Side-chain requirements of a nanobody designed against the SgrAlc control protein

The target, the SgrAlc control protein from Pseudomonadota, has the sequence: MGPTSNFGPVIRSLRQRQRWSQERLAELANLNRTYVGEIERGDVVPSLLTAHKLAVALQTPLSVLIARCEHRATACGSGKPAGN

The starting binder, a nanobody (VHH), has the sequence: QVQLVESGGGSVQAGGSLRLSCAASGRTSSIYTMAWFRQAPGKERENVAVIVLDLNRTYYAESVKGRFTISRDNAKNTVYLQMNSLKPEDTAVYYCAATNDEYATLYRPSSYQYWGQGTQVTVSS

Backbone model:
């Protein structure tokens, strides 16, 4: 799973910084609570519309979330995280 | 240990322009994102503009699109907000904010760890 497998962990990271439950994020994104959990775990690949709903709820542009997914995919293979 | 200092606020008539500056000092190499927020009396602090430094991308509140521009100095530690076509509803205290968290939500004040003291902008009709 390339960059799309990183989407769930990225969403989880932003949600956790807000100290939101998955239920709270689902409420804000107008999504089913179980579905948010499946997305965060990588059990499902969300549609573009669903990804956009999550970005809006997290008050972060979807393009930034995707860029973070792409950068995260390369960090595991070579070492240092950005922002030291 | 990042310190932010805003400057450039003041009073101007509607239709005028101002340029705000935010100078960052301290451990600035770890900053991912800087933003401008504003707070009018009796209102919540709201995002005005964001610059995501590592992606070199800018984002704006809908109310200021086309009128405000966020930018950075080539020397890196200063961010500007150019405010054109100012309206009375732009009257507020403007705050510079920064975060070293790659996964900060961009438009929420709670996502930013470092804040300036604020600079007053007053737009008279």
């Amino acid at each position: 799973m390339g960059p799309t497998s990183n989407f769930g962990p990225v969403i989880r990271s932003l949600r956790q910084r807000q100290r939101w439950s998955q239920e709270r994020l689902a409420e804000l994104a107008n999504l089913n609570r179980t579905y948010v959990g499946e997305i965060e775990r990588g059990d499902v690949v969300p549609s573009l519309l669903t990804a956009h709903k999550l970005a809006v709820a997290l008050q972060t542009p979807l393009s930034v979330l995707i860029a973070r997914c792409e950068h995260r995919a390369t960090a595991c293979g070579s070492g240092k995280p950005a922002g030291n | 240990q990042v310190q932010l200092v805003e400057s450039g606020g003041g009073s101007v008539q509607a239709g005028g322009s101002l340029r705000l500056s935010c100078a960052a000092s301290g451990r600035t190499s770890s900053i991912y994102t800087m933003a401008w927020f504003r707070q009018a009396p009796g209102k919540e602090r709201e995002n005005v503009a964001v610059i995501v430094l590592d992606l070199n991308r800018t984002y704006y509140a809908e109310s200021v699109k086309g009128r405000f521009t966020i930018s950075r100095d080539n020397a890196k530690n200063t961010v500007y907000l150019q405010m054109n076509s100012l309206k009375p509803e732009d009257t507020a205290v403007y705050y510079c904010a920064a975060t070293n968290d790659e996964y900060a939500t961009l438009y929420r004040p709670s996502s930013y760890q470092y804040w300036g003291q604020g600079t007053q902008v007053t737009v008279s009709s």

The target site combines two helical stretches, V10 to Q18 and S63 to R72, with the segment from L58 to P61. The binder's CDR2 lies against target P61, S63, V64, A67 and R68, while its CDR3 reaches both helices and follows the backbone of target Q59 and T60. Numbering is sequential along each chain and follows no antibody scheme, and residues belong to the binder unless assigned to the target.

All structures and outcomes here are a model's predictions, plausible but untested by experiment. Each mutant is compared with its parent, the best design up to that point.

(1) L to F at position 55, in CDR2, gives a far poorer predicted binder. The parent's leucine rests against target V64, A67 and R68, whereas the mutant cannot be placed reliably on the target. A rigid ring may fit this helical surface less well than a branched aliphatic chain.

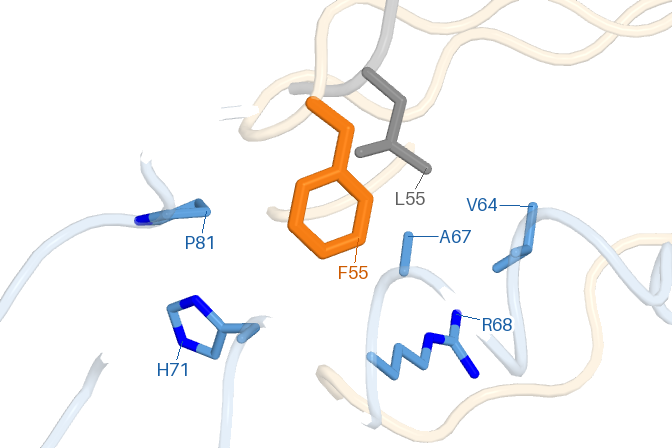
L to F at position 55 near target V64, A67 and R68, with the old side chain gray, the new one orange and target residues blue. In every panel, a dashed line is a polar contact in that particular model; some don't hold up in repeat predictions, and the text doesn't count them.

(2) With Y to I at position 32, in CDR1, the design ranks better and becomes the parent. Either residue only grazes target R68, and T105 loses its packing against target L14, so the contacts do not explain the gain.

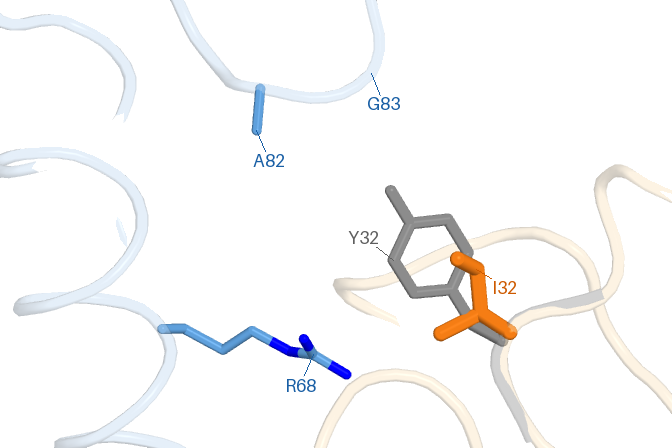
Y to I at position 32, near target R68.

(3) D to Q at position 54, T to P at 105 and Y to F at 107 are together predicted to diminish binding greatly. In the parent, D54 forms a salt bridge with target R68, T105 hydrogen-bonds to target Q18, and Y107 pairs its backbone with that of target Q59. No dependable complex emerges for the mutant. Losing the charge at 54 or the hydroxyl at 105 could matter, but the effects cannot be separated.

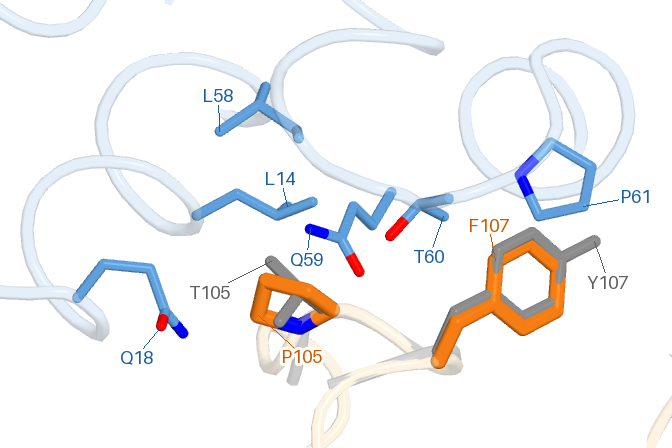
T to P at position 105 and Y to F at 107, with target Q18, L58, Q59 and P61.

(4) The modelled interface deteriorates with Y to D at position 103, in CDR3. Tyrosine lies across target V10, S13, L14 and R17 and hydrogen-bonds to target R72. Aspartate gains a hydrogen bond to target S13 and a salt bridge with target R72, but no longer covers target V10 or R17. The polar gains apparently do not repay the loss of the ring's broad packing.

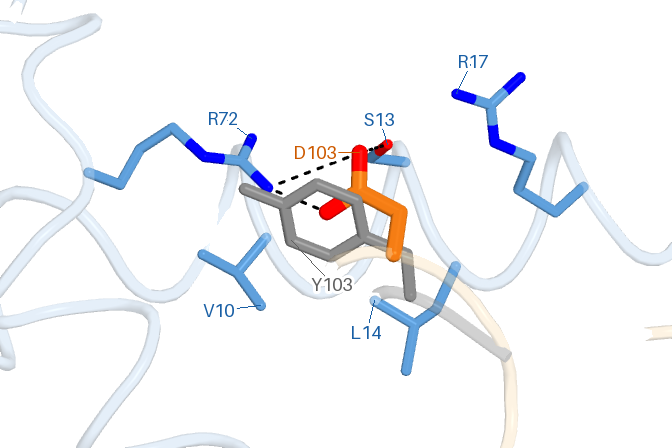
Y to D at position 103, among target V10, S13, L14, R17 and R72.

(5) R to W at position 57, in CDR2, ranks far worse. Arginine donates a hydrogen bond to the backbone of target S63; with tryptophan, the model finds no convincing arrangement of the two chains. The bulky indole may be hard to accommodate beside this helix.

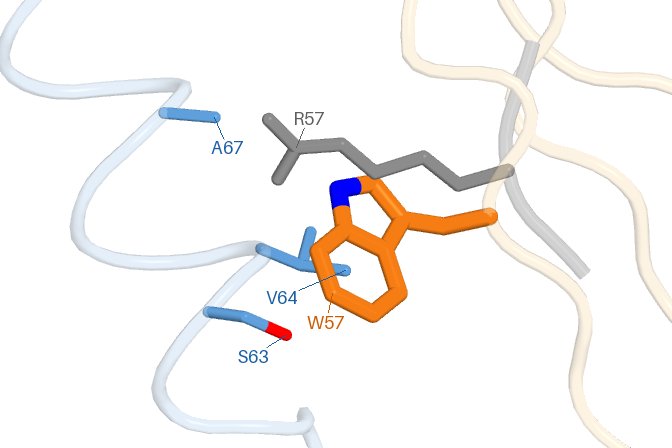
R to W at position 57, beside target S63, V64 and A67.

(6) R to K at position 57 leaves predicted binding essentially unchanged, and the parent is kept. Lysine loses the bond to target S63 and makes no persistent contact in its place. That bond therefore seems dispensable, at least while the side chain stays flexible and positive.

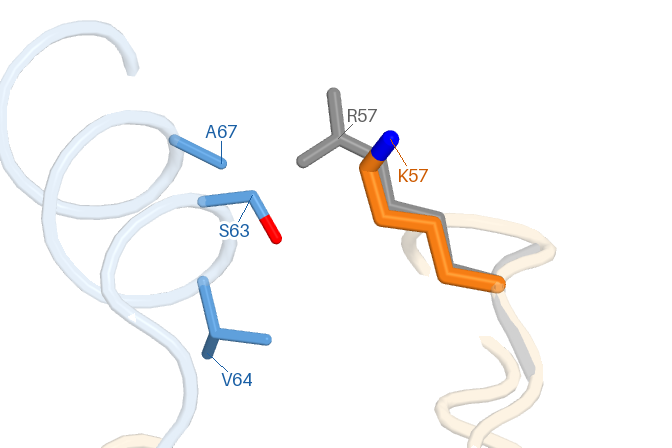
R to K at position 57, beside target S63, V64 and A67.

(7) Combining L to Y at position 55, E to V at 102 and A to I at 104 makes the design much less likely to bind, by the model. In the parent, L55 and E102 both lean on target R68, which also bonds to the E102 backbone, and A104 just brushes target L14 and T60. The mutant's placement is uncertain. The ring at 55 recalls mutant 1, although either CDR3 mutation could contribute.

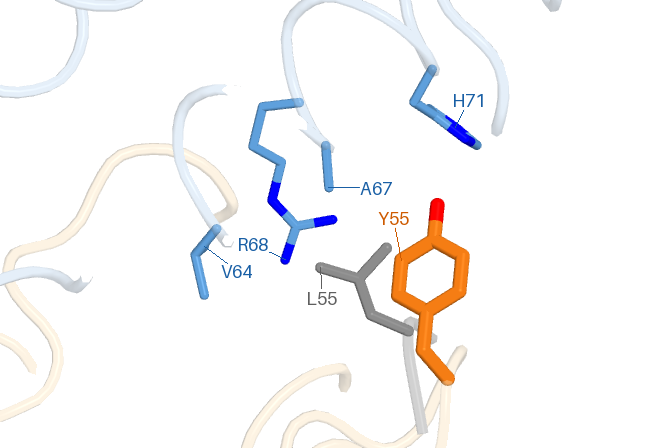
L to Y at position 55, laid onto the parent's pose near target V64, A67 and R68.

(8) E to D at position 102, T to W at 105 and S to N at 111 yield a much poorer predicted binder. The parent's E102 contacts target R68, and both T105 and S111 hydrogen-bond to target Q18. The mutant has no trustworthy structure to compare. Crowding by tryptophan between target Q18 and L58 is one possible cause.

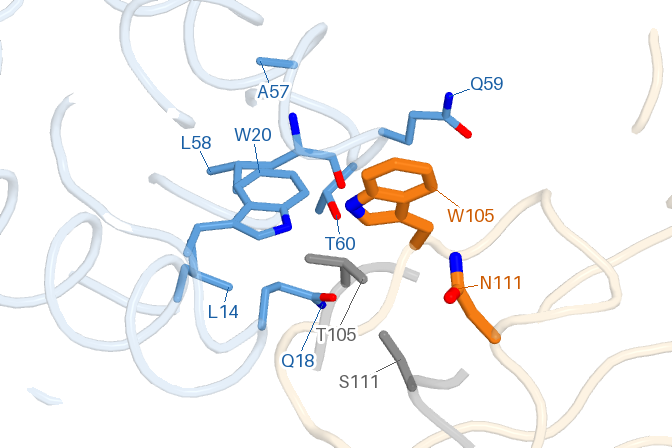
T to W at position 105 and S to N at 111, with target Q18, W20 and L58.

(9) Y to F at position 103 ranks about level with the parent and is not adopted. The ring still covers target V10, S13, L14 and R17, the hydrogen bond to target R72 disappears, and T105 regains contact with target L14. Taken with mutant 4, this suggests that the ring matters more than its hydroxyl.

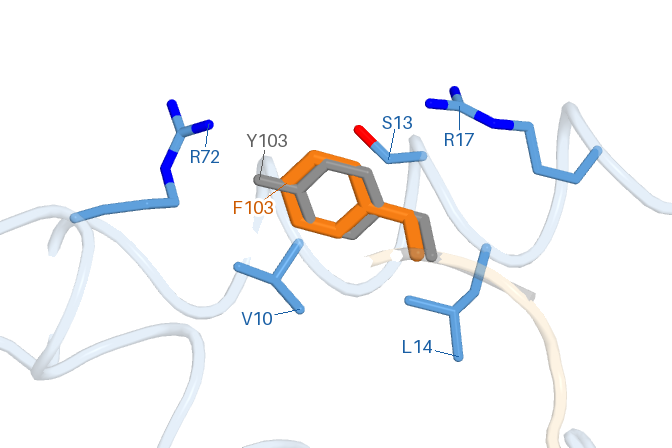
Y to F at position 103, among target V10, S13, L14, R17 and R72.

(10) With L to W at position 55, T to Y at 105 and L to Y at 106, the modelled interface deteriorates sharply. The parent's L106 hydrogen-bonds through its backbone to target Q59 and T60 and nestles against target T60, P61 and V64, while L55 and T105 meet the helices. The enlarged side chains may prevent this close approach, but the mutant docks too uncertainly to tell, and no single mutation can be blamed.

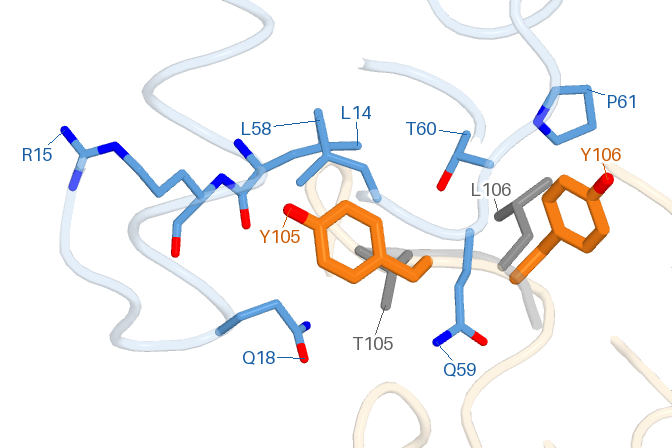
L to Y at position 106 and T to Y at 105, laid onto the parent's pose near target Q18, Q59, T60 and P61.

(11) The mutant carrying D to L at position 54, Y to R at 59 and S to A at 111 ranks far worse. Its binding mode is unresolved. Leucine cannot keep the salt bridge to target R68, nor alanine the side-chain bond to target Q18, and arginine replaces a tyrosine that covers target P61 and V64 and bonds to target S63. Any of these changes may be responsible.

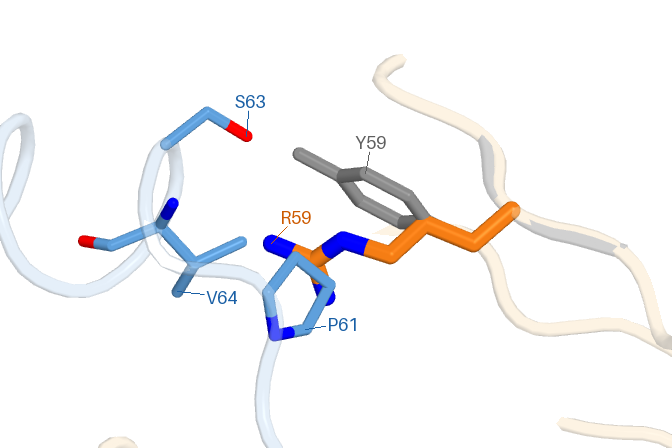
Y to R at position 59, laid onto the parent's pose near target P61, S63 and V64.

(12) N to S at position 100, Y to F at 103 and T to S at 105 are predicted to boost binding greatly, and all three pass into the new parent. Position 100 has no lasting target contact before or after. F103 keeps the ring's packing and now rests on target R72 instead of hydrogen-bonding to it. S105 retains the bond to target Q18 and trades packing on target L58 for a hydrogen bond to its backbone. Packing against target T60 also shifts from L106 to Y107. Because F103 alone is neutral, the gain probably involves one or both serines, perhaps in concert with it.

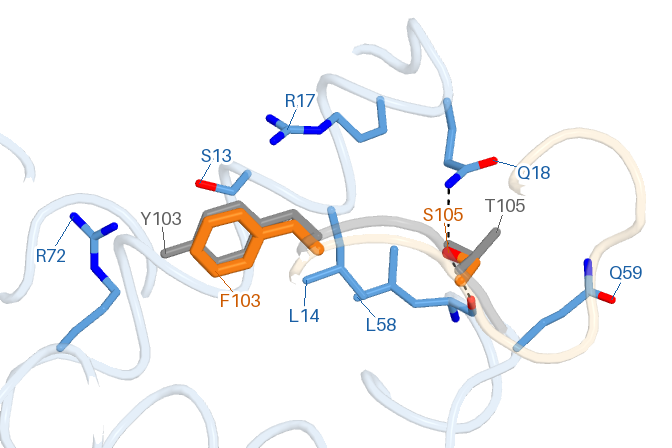
Y to F at position 103 and T to S at 105, with target L14, Q18, L58 and R72.

(13) I to E at position 32 makes a poorer predicted binder. Glutamate, like isoleucine, only skims target R68 and forms no salt bridge, while L55 loses its packing on target V64 and R68. Position 32 may thus act indirectly, by influencing how CDR2 sits.

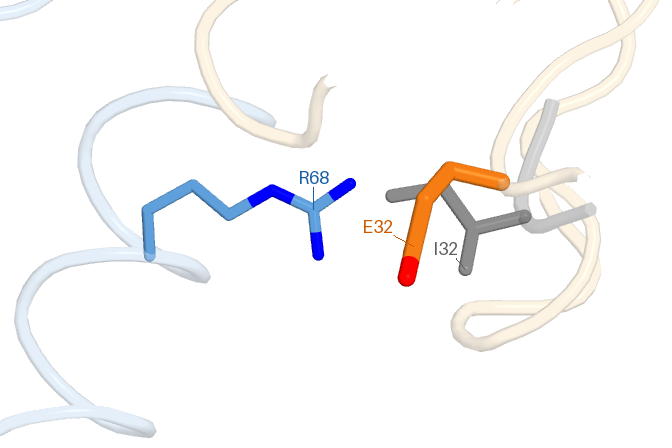
I to E at position 32, near target R68.

(14) After S to Y at position 105, the design is far less likely to bind, by the model. Serine links target Q18 to the backbone of target L58, whereas tyrosine leaves the complex poorly defined. The space seems to suit a small hydroxyl residue, consistent with the combined mutants bearing proline, tryptophan or tyrosine here.

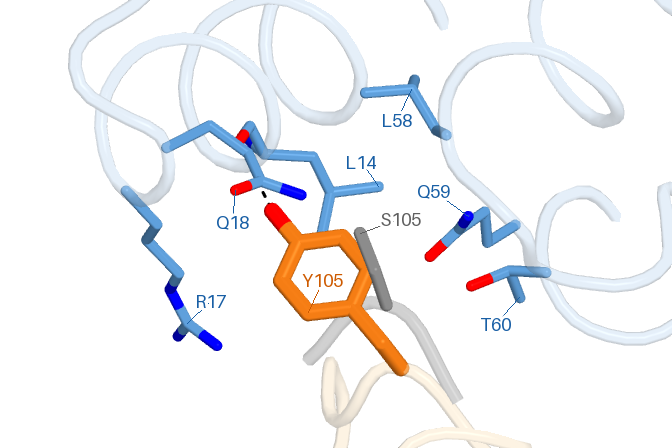
S to Y at position 105, with target L14, Q18 and L58.

(15) L to W at position 55 ranks worse. Of leucine's contacts with target V64, A67 and R68, tryptophan keeps only the alanine, and R57 loses its bond to target S63. An aromatic shape again appears ill suited here. The penalty is milder than for the smaller phenylalanine, but the parents differ, so no trend with size can be drawn.

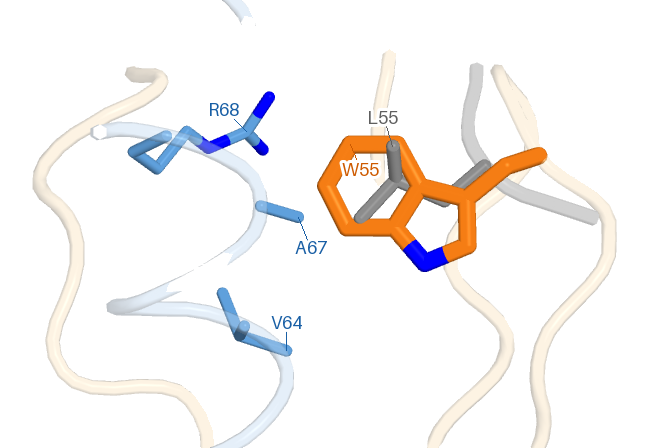
L to W at position 55, beside target V64, A67 and R68.

(16) R to H at position 108, in CDR3, is predicted to diminish binding. Arginine hydrogen-bonds to target Q18 and lies against both it and target Q59. Histidine retains only the latter contact, probably because it is too short to span both.

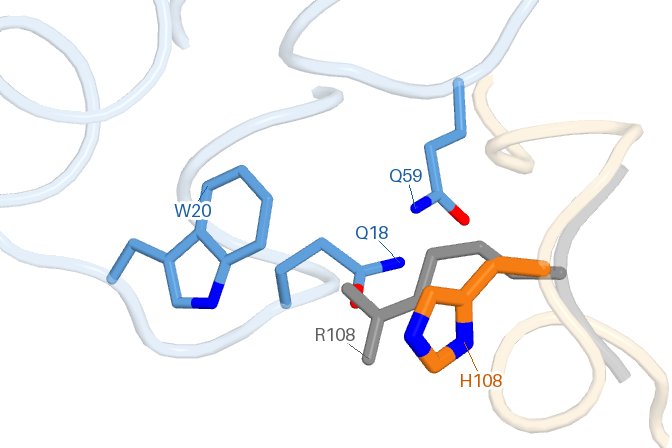
R to H at position 108, with target Q18, W20 and Q59.

The best design overall is mutant 12, which carries Y to I at position 32, N to S at 100, Y to F at 103 and T to S at 105. It ranks far better than the starting design, and its interface is predicted with moderate confidence.

Its sequence is: QVQLVESGGGSVQAGGSLRLSCAASGRTSSIITMAWFRQAPGKERENVAVIVLDLNRTYYAESVKGRFTISRDNAKNTVYLQMNSLKPEDTAVYYCAATSDEFASLYRPSSYQYWGQGTQVTVSS

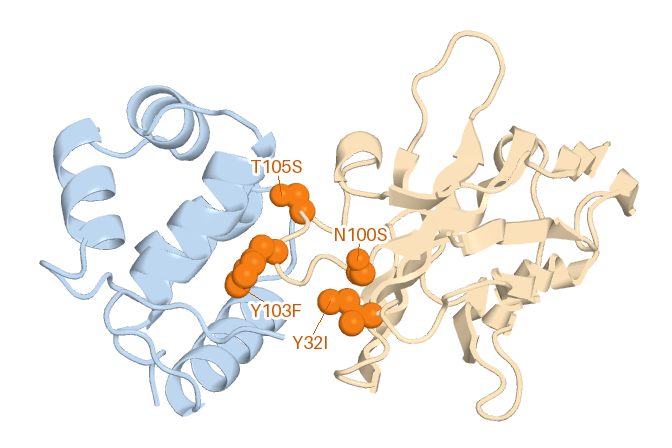
The final complex, with the target pale blue, the binder pale orange and the side chains that differ from the start as orange spheres.

Against this target, the predictions favor a CDR3 with an aromatic ring at 103, spread over the target helix from V10 to R17. They also favor a small hydroxyl residue at 105, between target Q18 and L58, and arginine at 108 to reach target Q18. In CDR2 they favor leucine at 55 against target V64, A67 and R68, while 57 accepts arginine or lysine. At the edge of the site, isoleucine is preferred to tyrosine or glutamate at 32.

The modelled interface also rests on salt bridges from D54 and D101 to target R68 and R17, respectively, on the ring of Y59 over target P61 and V64, and on backbone hydrogen bonds from E102, L106 and Y107, although none of these positions is mutated alone. The changes to avoid, by the model, are aromatic residues at 55, tryptophan at 57, aspartate at 103, bulky side chains at 105 and histidine at 108.